# Reading substitutions in a nanobody against a phosphopantetheine-binding protein

Target, a phosphopantetheine-binding protein from Methylotenera: MTINEKKIPSVEEVSNALAKMIADKMEIDITTVLPESNLQELGLDSLDTFDIIFSAEDYFKIKVPNDQVKITTLQDVAVLVHQLILSQKS

Starting nanobody, numbered sequentially along the chain: QVQLVESGGGLVQPGGSLRLSCAASGFTISDYIMSWVRQAPGEGFEWVSSIGENGRTRDGDSAKGRFTTSRDDAKNTLYLQMSNLQPEDTGVYYCATSSLRDGYLQRLSWGQGTQVTVSS

Backbone model:
């Protein structure tokens, strides 16, 4: 039935991957990118934020729906991405 | 009524060039994030490039050095100038519109796509 059941990343693992993407893009210390961090306050403009979302879609092989989604903080994005991984990869 | 219509695709030989257009109606493209995305046969979607409200662009790895994204605000049209095309660039190219307001992302529209085929 199942050959390899593991490696659905946890919300925390998703958050860590997203934090690295953000830190690399913004050229800031990853330790300043926290789950509660407001993306706009980290300095991301609309294009930066879109780029992060698209990078996450490519990295995790998911598609964020056309519906309006809340992405104010890193945690918002991590929870959204995790939910999409569970729903779209299973 | 928001509408995006891609055009300019076709059959081209390796090394060739194409200019894709995405004519927008029902909204002003300079108010939104505009993107080019492509899908090769049997593959998922690949981000090609985006242009933000302020006119800055970001390119995906496949586009760097070969493709240029621009827009003509007077014509409300997004462009992708492609050069040095290779068979792996074959696919359907879509333009897409997104907004980010008050911490909410909404993808508003995708076009129906224009086919690019690179073959000798």
């Amino acid at each position: 039935m199942t050959i390899n059941e593991k490696k659905i990343p946890s919300v925390e693992e998703v958050s860590n991957a997203l934090a690295k993407m953000i830190a690399d893009k913004m050229e800031i210390d990853i330790t300043t990118v926290l789950p509660e961090s407001n993306l706009q306050e980290l300095g991301l403009d609309s294009l930066d934020t879109f780029d992060i979302i698209f990078s996450a879609e490519d990295y995790f092989k998911i598609k964020v729906p056309n519906d309006q989604v809340k992405i104010t903080t890193l945690q918002d994005v991590a929870v959204l991405v995790h939910q999409l991984i569970l729903s779209q990869k299973s | 009524q928001v509408q995006l219509v891609e055009s300019g695709g076709g059959l081209v030989q390796p090394g060739g060039s194409l200019r894709l257009s995405c004519a927008a109606s029902g909204f002003t493209i300079s108010d939104y994030i505009m993107s080019w995305v492509r899908q090769a046969p049997g593959e998922g979607f690949e981000w090609v490039s985006s242009i933000g409200e302020n006119g800055r662009t970001r390119d995906g790895d496949s586009a760097k050095g070969r493709f240029t994204t621009s827009r003509d605000d007077a014509k409300n049209t997004l462009y992708l100038q492609m050069s040095n095309l290779q068979p792996e660039d074959t696919g359907v190219y879509y333009c897409a519109t997104s907004s980010l307001r008050d911490g909410y992302l909404q993808r508003l529209s995708w076009g129906q796509g224009t086919q690019v085929t690179v073959s000798s």

All structures and outcomes below are computed, and none is an experimental measurement.

## 1. G103L

Problem: The reference, meaning the best design so far, is initially the starting nanobody. What does G103L in its CDR3 do?

Solution: The mutant scores below the reference. G103 makes a backbone-to-backbone hydrogen bond with target I71, whereas the leucine mutant has no reliably predicted binding mode. Glycine allows close approaches and unusual backbone angles, and this pairing may need that freedom.

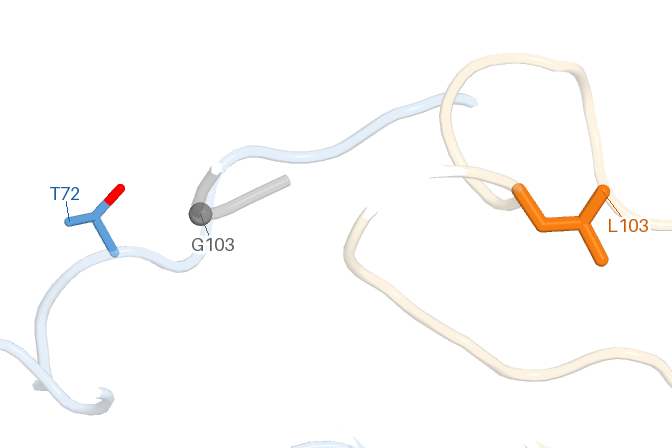
G103L overlaid on the reference pose near target T72, with the old side chain gray, the new one orange and target residues blue. These views use one predicted model apiece and draw its polar contacts as dashes; the description keeps to bonds found in a majority of the models.

## 2. L105I/R107I

Problem: How does CDR3 respond to L105I/R107I?

Solution: The pair is computed to be unfavorable. In the reference, L105 rests against target I53 and I71 and pairs its backbone with V69, while R107 forms a salt bridge with target E57 and touches N66. Isoleucine cannot supply that charge, but the mutant's placement is uncertain and either substitution could be responsible.

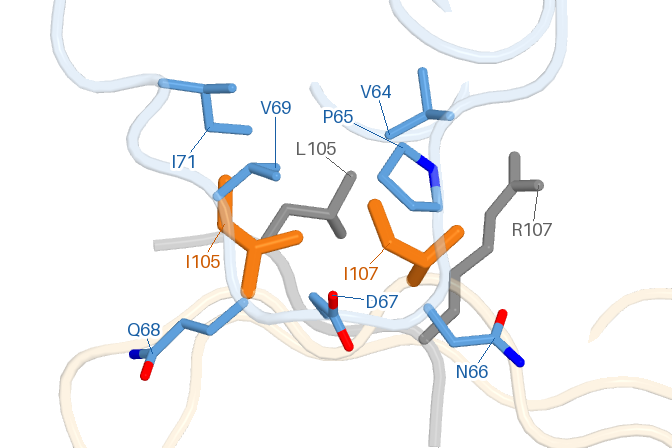
L105I/R107I overlaid on the reference pose, with target V64 through V69 and I71.

## 3. S50T/L105I

Problem: What if L105I is combined with S50T in CDR2?

Solution: This mutant comes out behind in the prediction. Binder S50 lies against target F50, and L105 against target I53 and I71. Both replacements branch right beside the backbone, which could crowd these contacts, though no dependable pose emerges to test the idea.

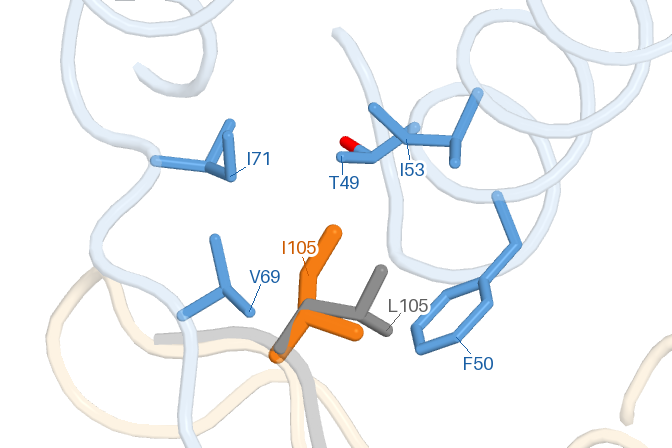
L105I with target T49, F50, I53, V69 and I71.

## 4. Y104N

Problem: What follows from Y104N in CDR3?

Solution: The mutant is inferior by the score. Y104 lies along target Q68, V69 and K70, and with asparagine the complex is no longer modelled with confidence. A short amide may cover too little of that stretch.

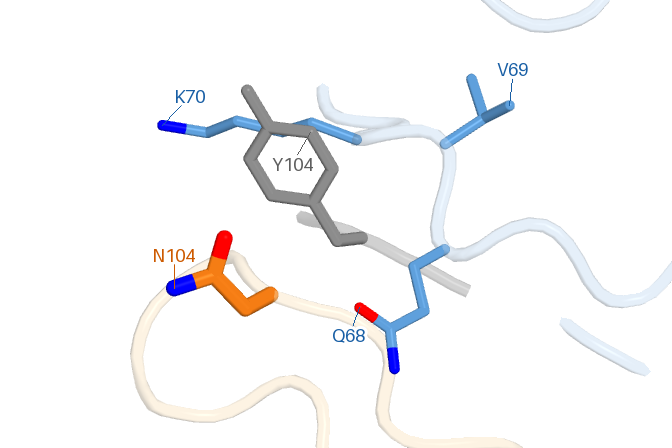
Y104N with target Q68, V69 and K70.

## 5. G52Q/Y104H

Problem: How does Y104H fare together with G52Q in CDR2?

Solution: Together they score below the reference. Binder G52 only grazes target L47, so glutamine adds bulk close to the target, while histidine offers Q68 through K70 a smaller ring than tyrosine. The mutant's pose is unresolved, and the two effects cannot be separated.

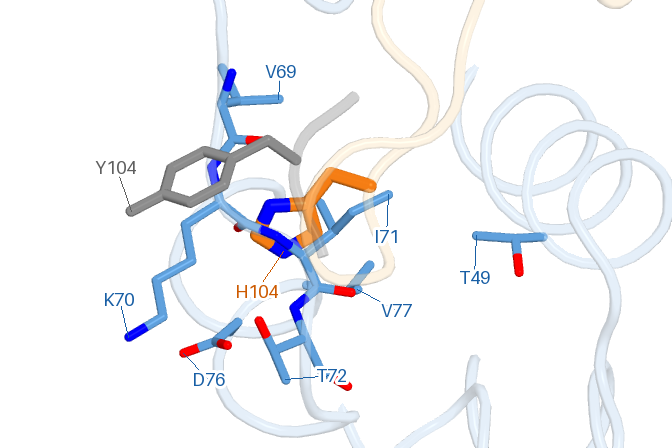
Y104H overlaid on the reference pose, with target residues including V69, K70, I71 and T72.

## 6. S50L/E53Q

Problem: What is the effect of S50L/E53Q, both in CDR2?

Solution: The prediction puts this mutant behind. Binder S50 meets target F50, and binder E53 just brushes target S46. Leucine may be too large beside the F50 ring, but with no trustworthy pose, the loss of the glutamate's charge cannot be ruled out.

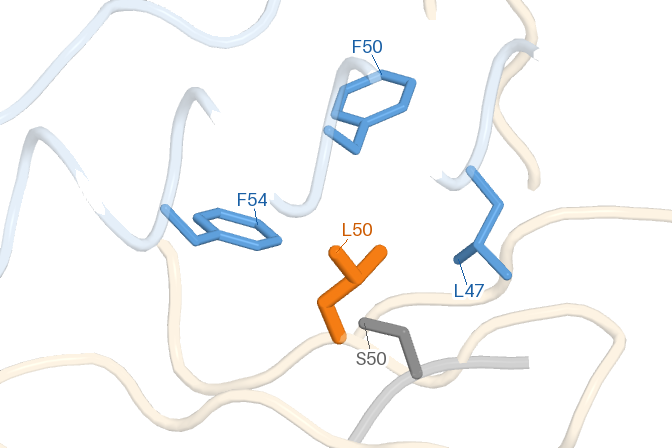
S50L with target L47, F50 and F54.

## 7. S50A/S98T/L105F

Problem: What happens with S50A in CDR2 and S98T/L105F in CDR3?

Solution: The mutant scores above the reference and replaces it. A50 and T98 stay against target F50, as the serines did. F105 keeps leucine's contacts with target I53 and I71 and the backbone bond to V69, and now also presses on the V64 and V69 residues. Elsewhere in the binder, W47 reaches target F50, Q106 hydrogen-bonds to the N66 backbone, and R107 stops leaning on N66. Fuller coverage of a hydrophobic patch is a plausible reason, though the credit belongs to the set.

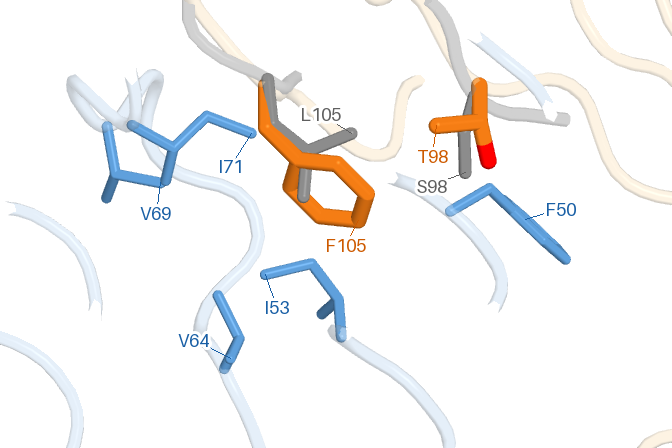
L105F and S98T with target F50, I53, V64, V69 and I71.

## 8. Q106L

Problem: On this new reference, what does Q106L in CDR3 do?

Solution: It is computed to be strongly unfavorable. Q106 hydrogen-bonds to the backbone of target N66 and lies against D67 and Q68, while the leucine mutant cannot be placed reliably. Leucine is similar in size but has no hydrogen-bonding side chain, which suggests that this polar loop needs a polar partner.

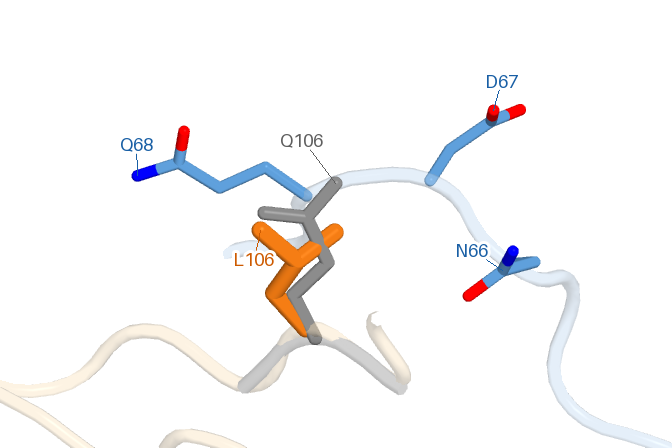
Q106L with target N66, D67 and Q68.

## 9. S35D/T98V/F105L

Problem: How does S35D in CDR1 combine with T98V/F105L in CDR3?

Solution: The combination is inferior by the score. S35 skims target F50, but D35 has no stable target contact. V98 meets F50 as threonine did. L105 holds target V69 and I71 and picks up F50, yet gives up I53 and V64.

Binder Q106 shifts its hydrogen bond from the N66 backbone to target Q68, and R107 trades its E57 salt bridge for a hydrogen bond to N66. These losses, or an unpaired charge near F50, could explain the decline.

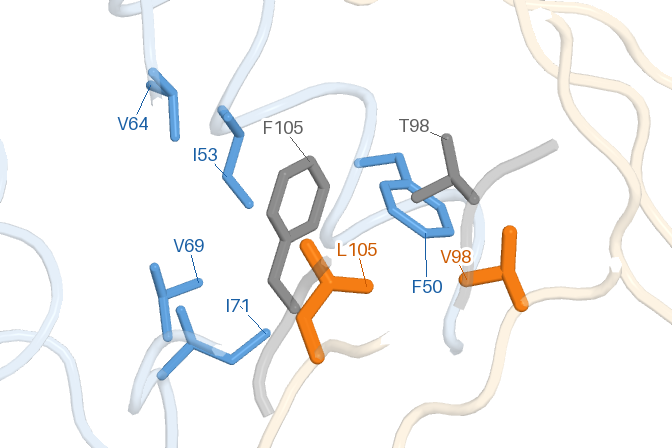
F105L and T98V with target F50, I53, V64, V69 and I71.

## 10. L100V/Y104R

Problem: What comes of L100V/Y104R in CDR3?

Solution: This mutant comes out ahead in the prediction and becomes the reference. V100 keeps leucine's contacts with target S46 and T49, loses I71, and adds a backbone hydrogen bond to S46. R104 retains target Q68 but not K70. Meanwhile binder G103 gains backbone pairing with target T72, F105 reaches F50, and R107 regains N66. The loop may sit more closely against the target, although neither substitution is tested alone.

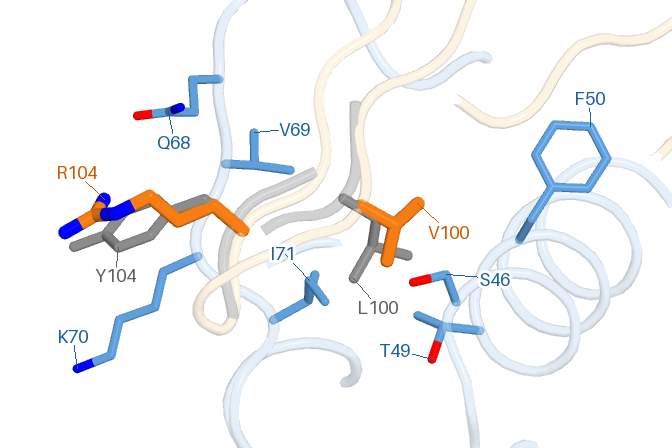
L100V and Y104R with target S46, T49, F50 and Q68 through I71.

## 11. G103W

Problem: What does tryptophan do in CDR3, as G103W?

Solution: The mutant scores far below the reference. W103 keeps the backbone bond to target I71, rests on Q40 and T72, and hydrogen-bonds to Q40, but glycine's hydrogen bonds to T72 are gone. As with G103L, a bulky side chain seems to disturb the backbone fit, and the new contacts do not compensate.

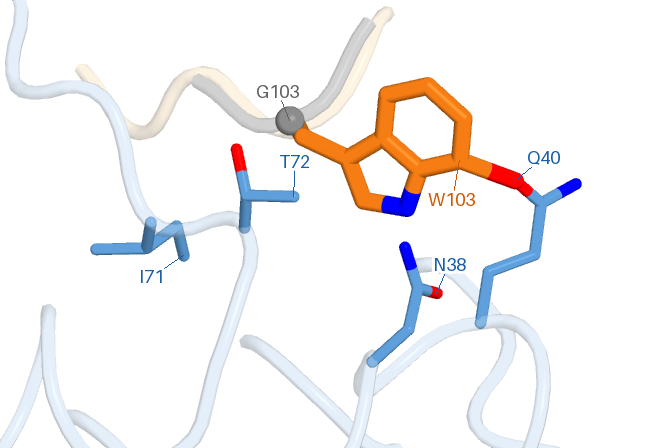
G103W with target N38, Q40, I71 and T72.

## 12. V100S/Q106N/R107M

Problem: How does CDR3 take V100S/Q106N/R107M?

Solution: The result is far inferior by the score. In the reference, V100 sits on target S46 and T49, and Q106 bonds to the N66 backbone. R107 pairs with target E57, bonds to the V64 backbone and touches F54 and N66. Serine offers less nonpolar surface, asparagine less reach and methionine no charge. Any of these could matter, since the mutant's arrangement is uncertain.

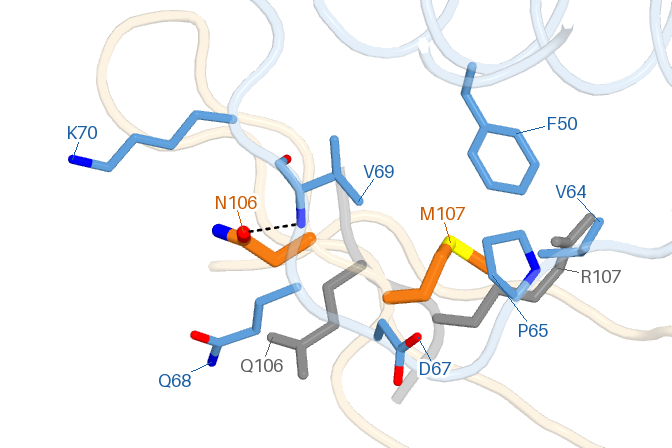
R107M and Q106N with target F50, V64, P65 and D67 through K70.

## 13. I33Q/G103L/R104Y

Problem: What results from I33Q in CDR1 with G103L/R104Y in CDR3?

Solution: The mutant falls far behind in the prediction and has no credible pose. I33 covers target S46, L47 and F50, a largely nonpolar surface that probably suits glutamine less. G103 pairs with target I71 and T72, and R104 touches Q68. G103L is a natural suspect, being unfavorable alone, whereas tyrosine at 104 is tolerated in earlier references.

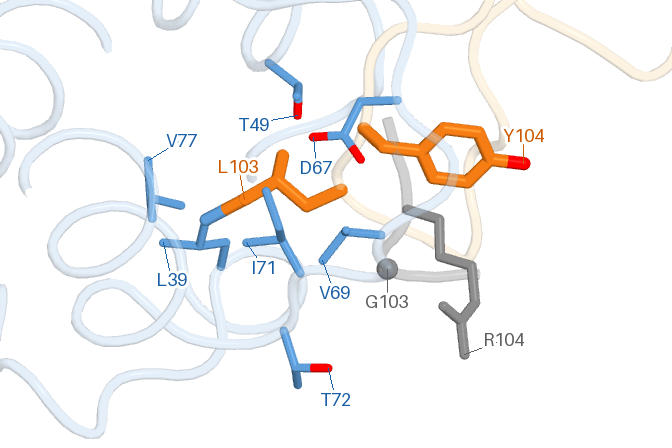
G103L and R104Y with target residues including T49, V69, I71 and T72.

## 14. F105I/R107G

Problem: What is the outcome of F105I/R107G in CDR3?

Solution: The pair is computed to be highly unfavorable. F105 spans target F50, I53, V64, V69 and I71, and R107 reaches E57 and the V64 backbone. The mutant's contacts cannot be read with confidence, but replacing the ring and removing the charged side chain probably weakens both anchors.

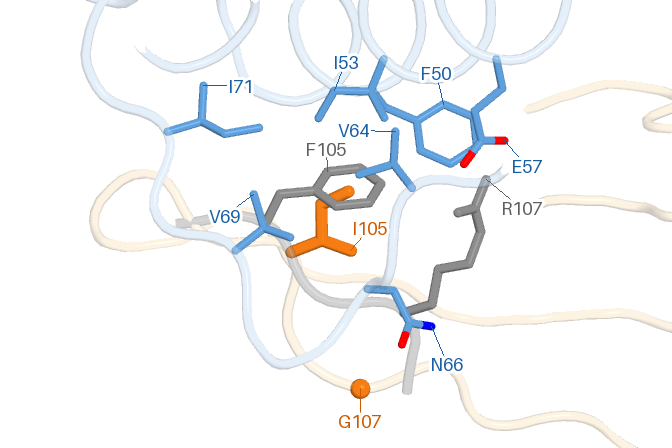
F105I and R107G with target F50, I53, E57, V64, N66, V69 and I71.

## 15. S35G/R107L

Problem: How does S35G in CDR1 fare with R107L in CDR3?

Solution: This mutant scores far below the reference. G35 only grazes target F50, against which serine sits. L107 loses the E57 salt bridge and the V64 hydrogen bond, and merely skims target F54 and V64 through N66. New contacts from binder F45 to target K63 and binder F105 to target F54 do not make up the difference. The lost polar bonds are a likely cause, though S35G may contribute.

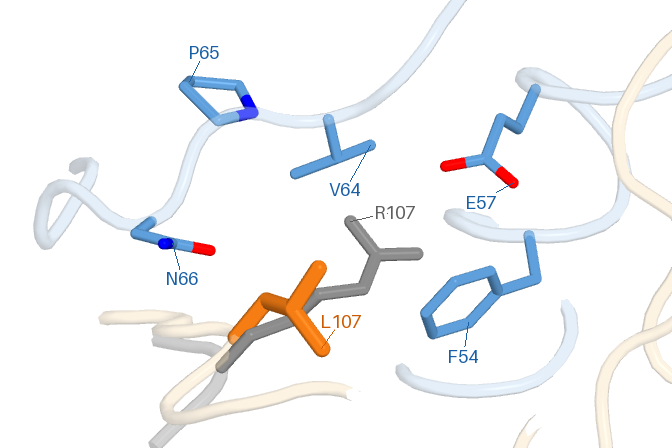
R107L with target F54, E57, V64, P65 and N66.

## 16. R104H

Problem: What does R104H in CDR3 do?

Solution: The mutant is superior by the score and is kept. Where arginine touches only target Q68, H104 lies along Q68, V69 and K70. Binder R58 gains contact with target D51, while R107 again loses N66. A compact, mostly neutral ring may suit the neighborhood of K70 better than a positive charge. The decline in mutant 5 may therefore reflect G52Q or the different background.

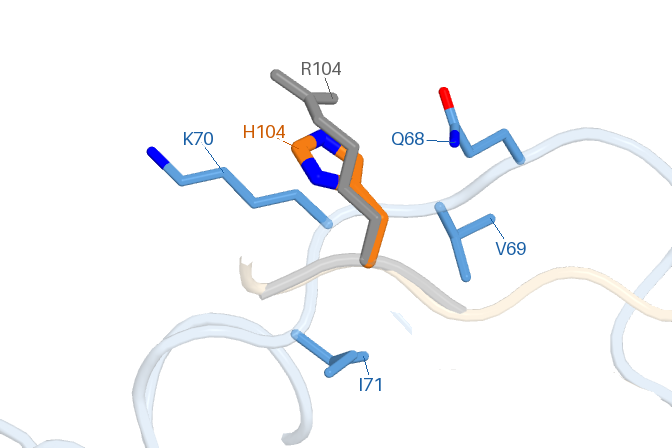
R104H with target Q68, V69, K70 and I71.

## The resulting design

The best design overall is mutant 16, which carries S50A/S98T/L100V/Y104H/L105F. It scores far above the starting nanobody, and its interface is predicted with confidence.

Final sequence: QVQLVESGGGLVQPGGSLRLSCAASGFTISDYIMSWVRQAPGEGFEWVSAIGENGRTRDGDSAKGRFTTSRDDAKNTLYLQMSNLQPEDTGVYYCATTSVRDGHFQRLSWGQGTQVTVSS

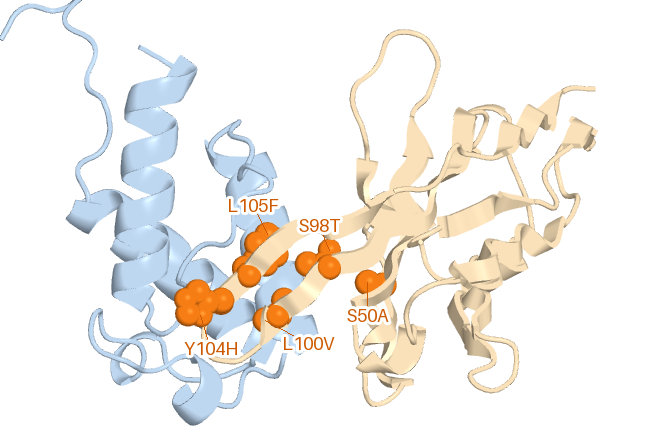
The final complex, with the target pale blue, the binder pale orange and side chains that differ from the start as orange spheres.

## What the target wants

The predictions favor a close, largely nonpolar fit around target F50, supplied by binder I33, S35, W47, A50, T98 and F105. Small residues appear to suit positions 35 and 50. Phenylalanine at 105 extends into the patch formed by target I53, V64, V69 and I71, and valine at 100 covers S46 and T49.

Along target N66 through T72, they favor backbone pairing through binder G103 and F105, histidine over arginine at 104, and a hydrogen-bonding glutamine at 106. The target's acidic residues are met by arginines: R107 pairs with E57, R56 with D45 and D48, and R58 with D48 and D51, although positions 56 and 58 are never varied.

The clearest things to avoid, each computed to be unfavorable alone, are bulk at 103, asparagine at 104 and leucine at 106. Every mutant that removes R107 or puts isoleucine at 105 also scores below its reference, though always alongside other substitutions.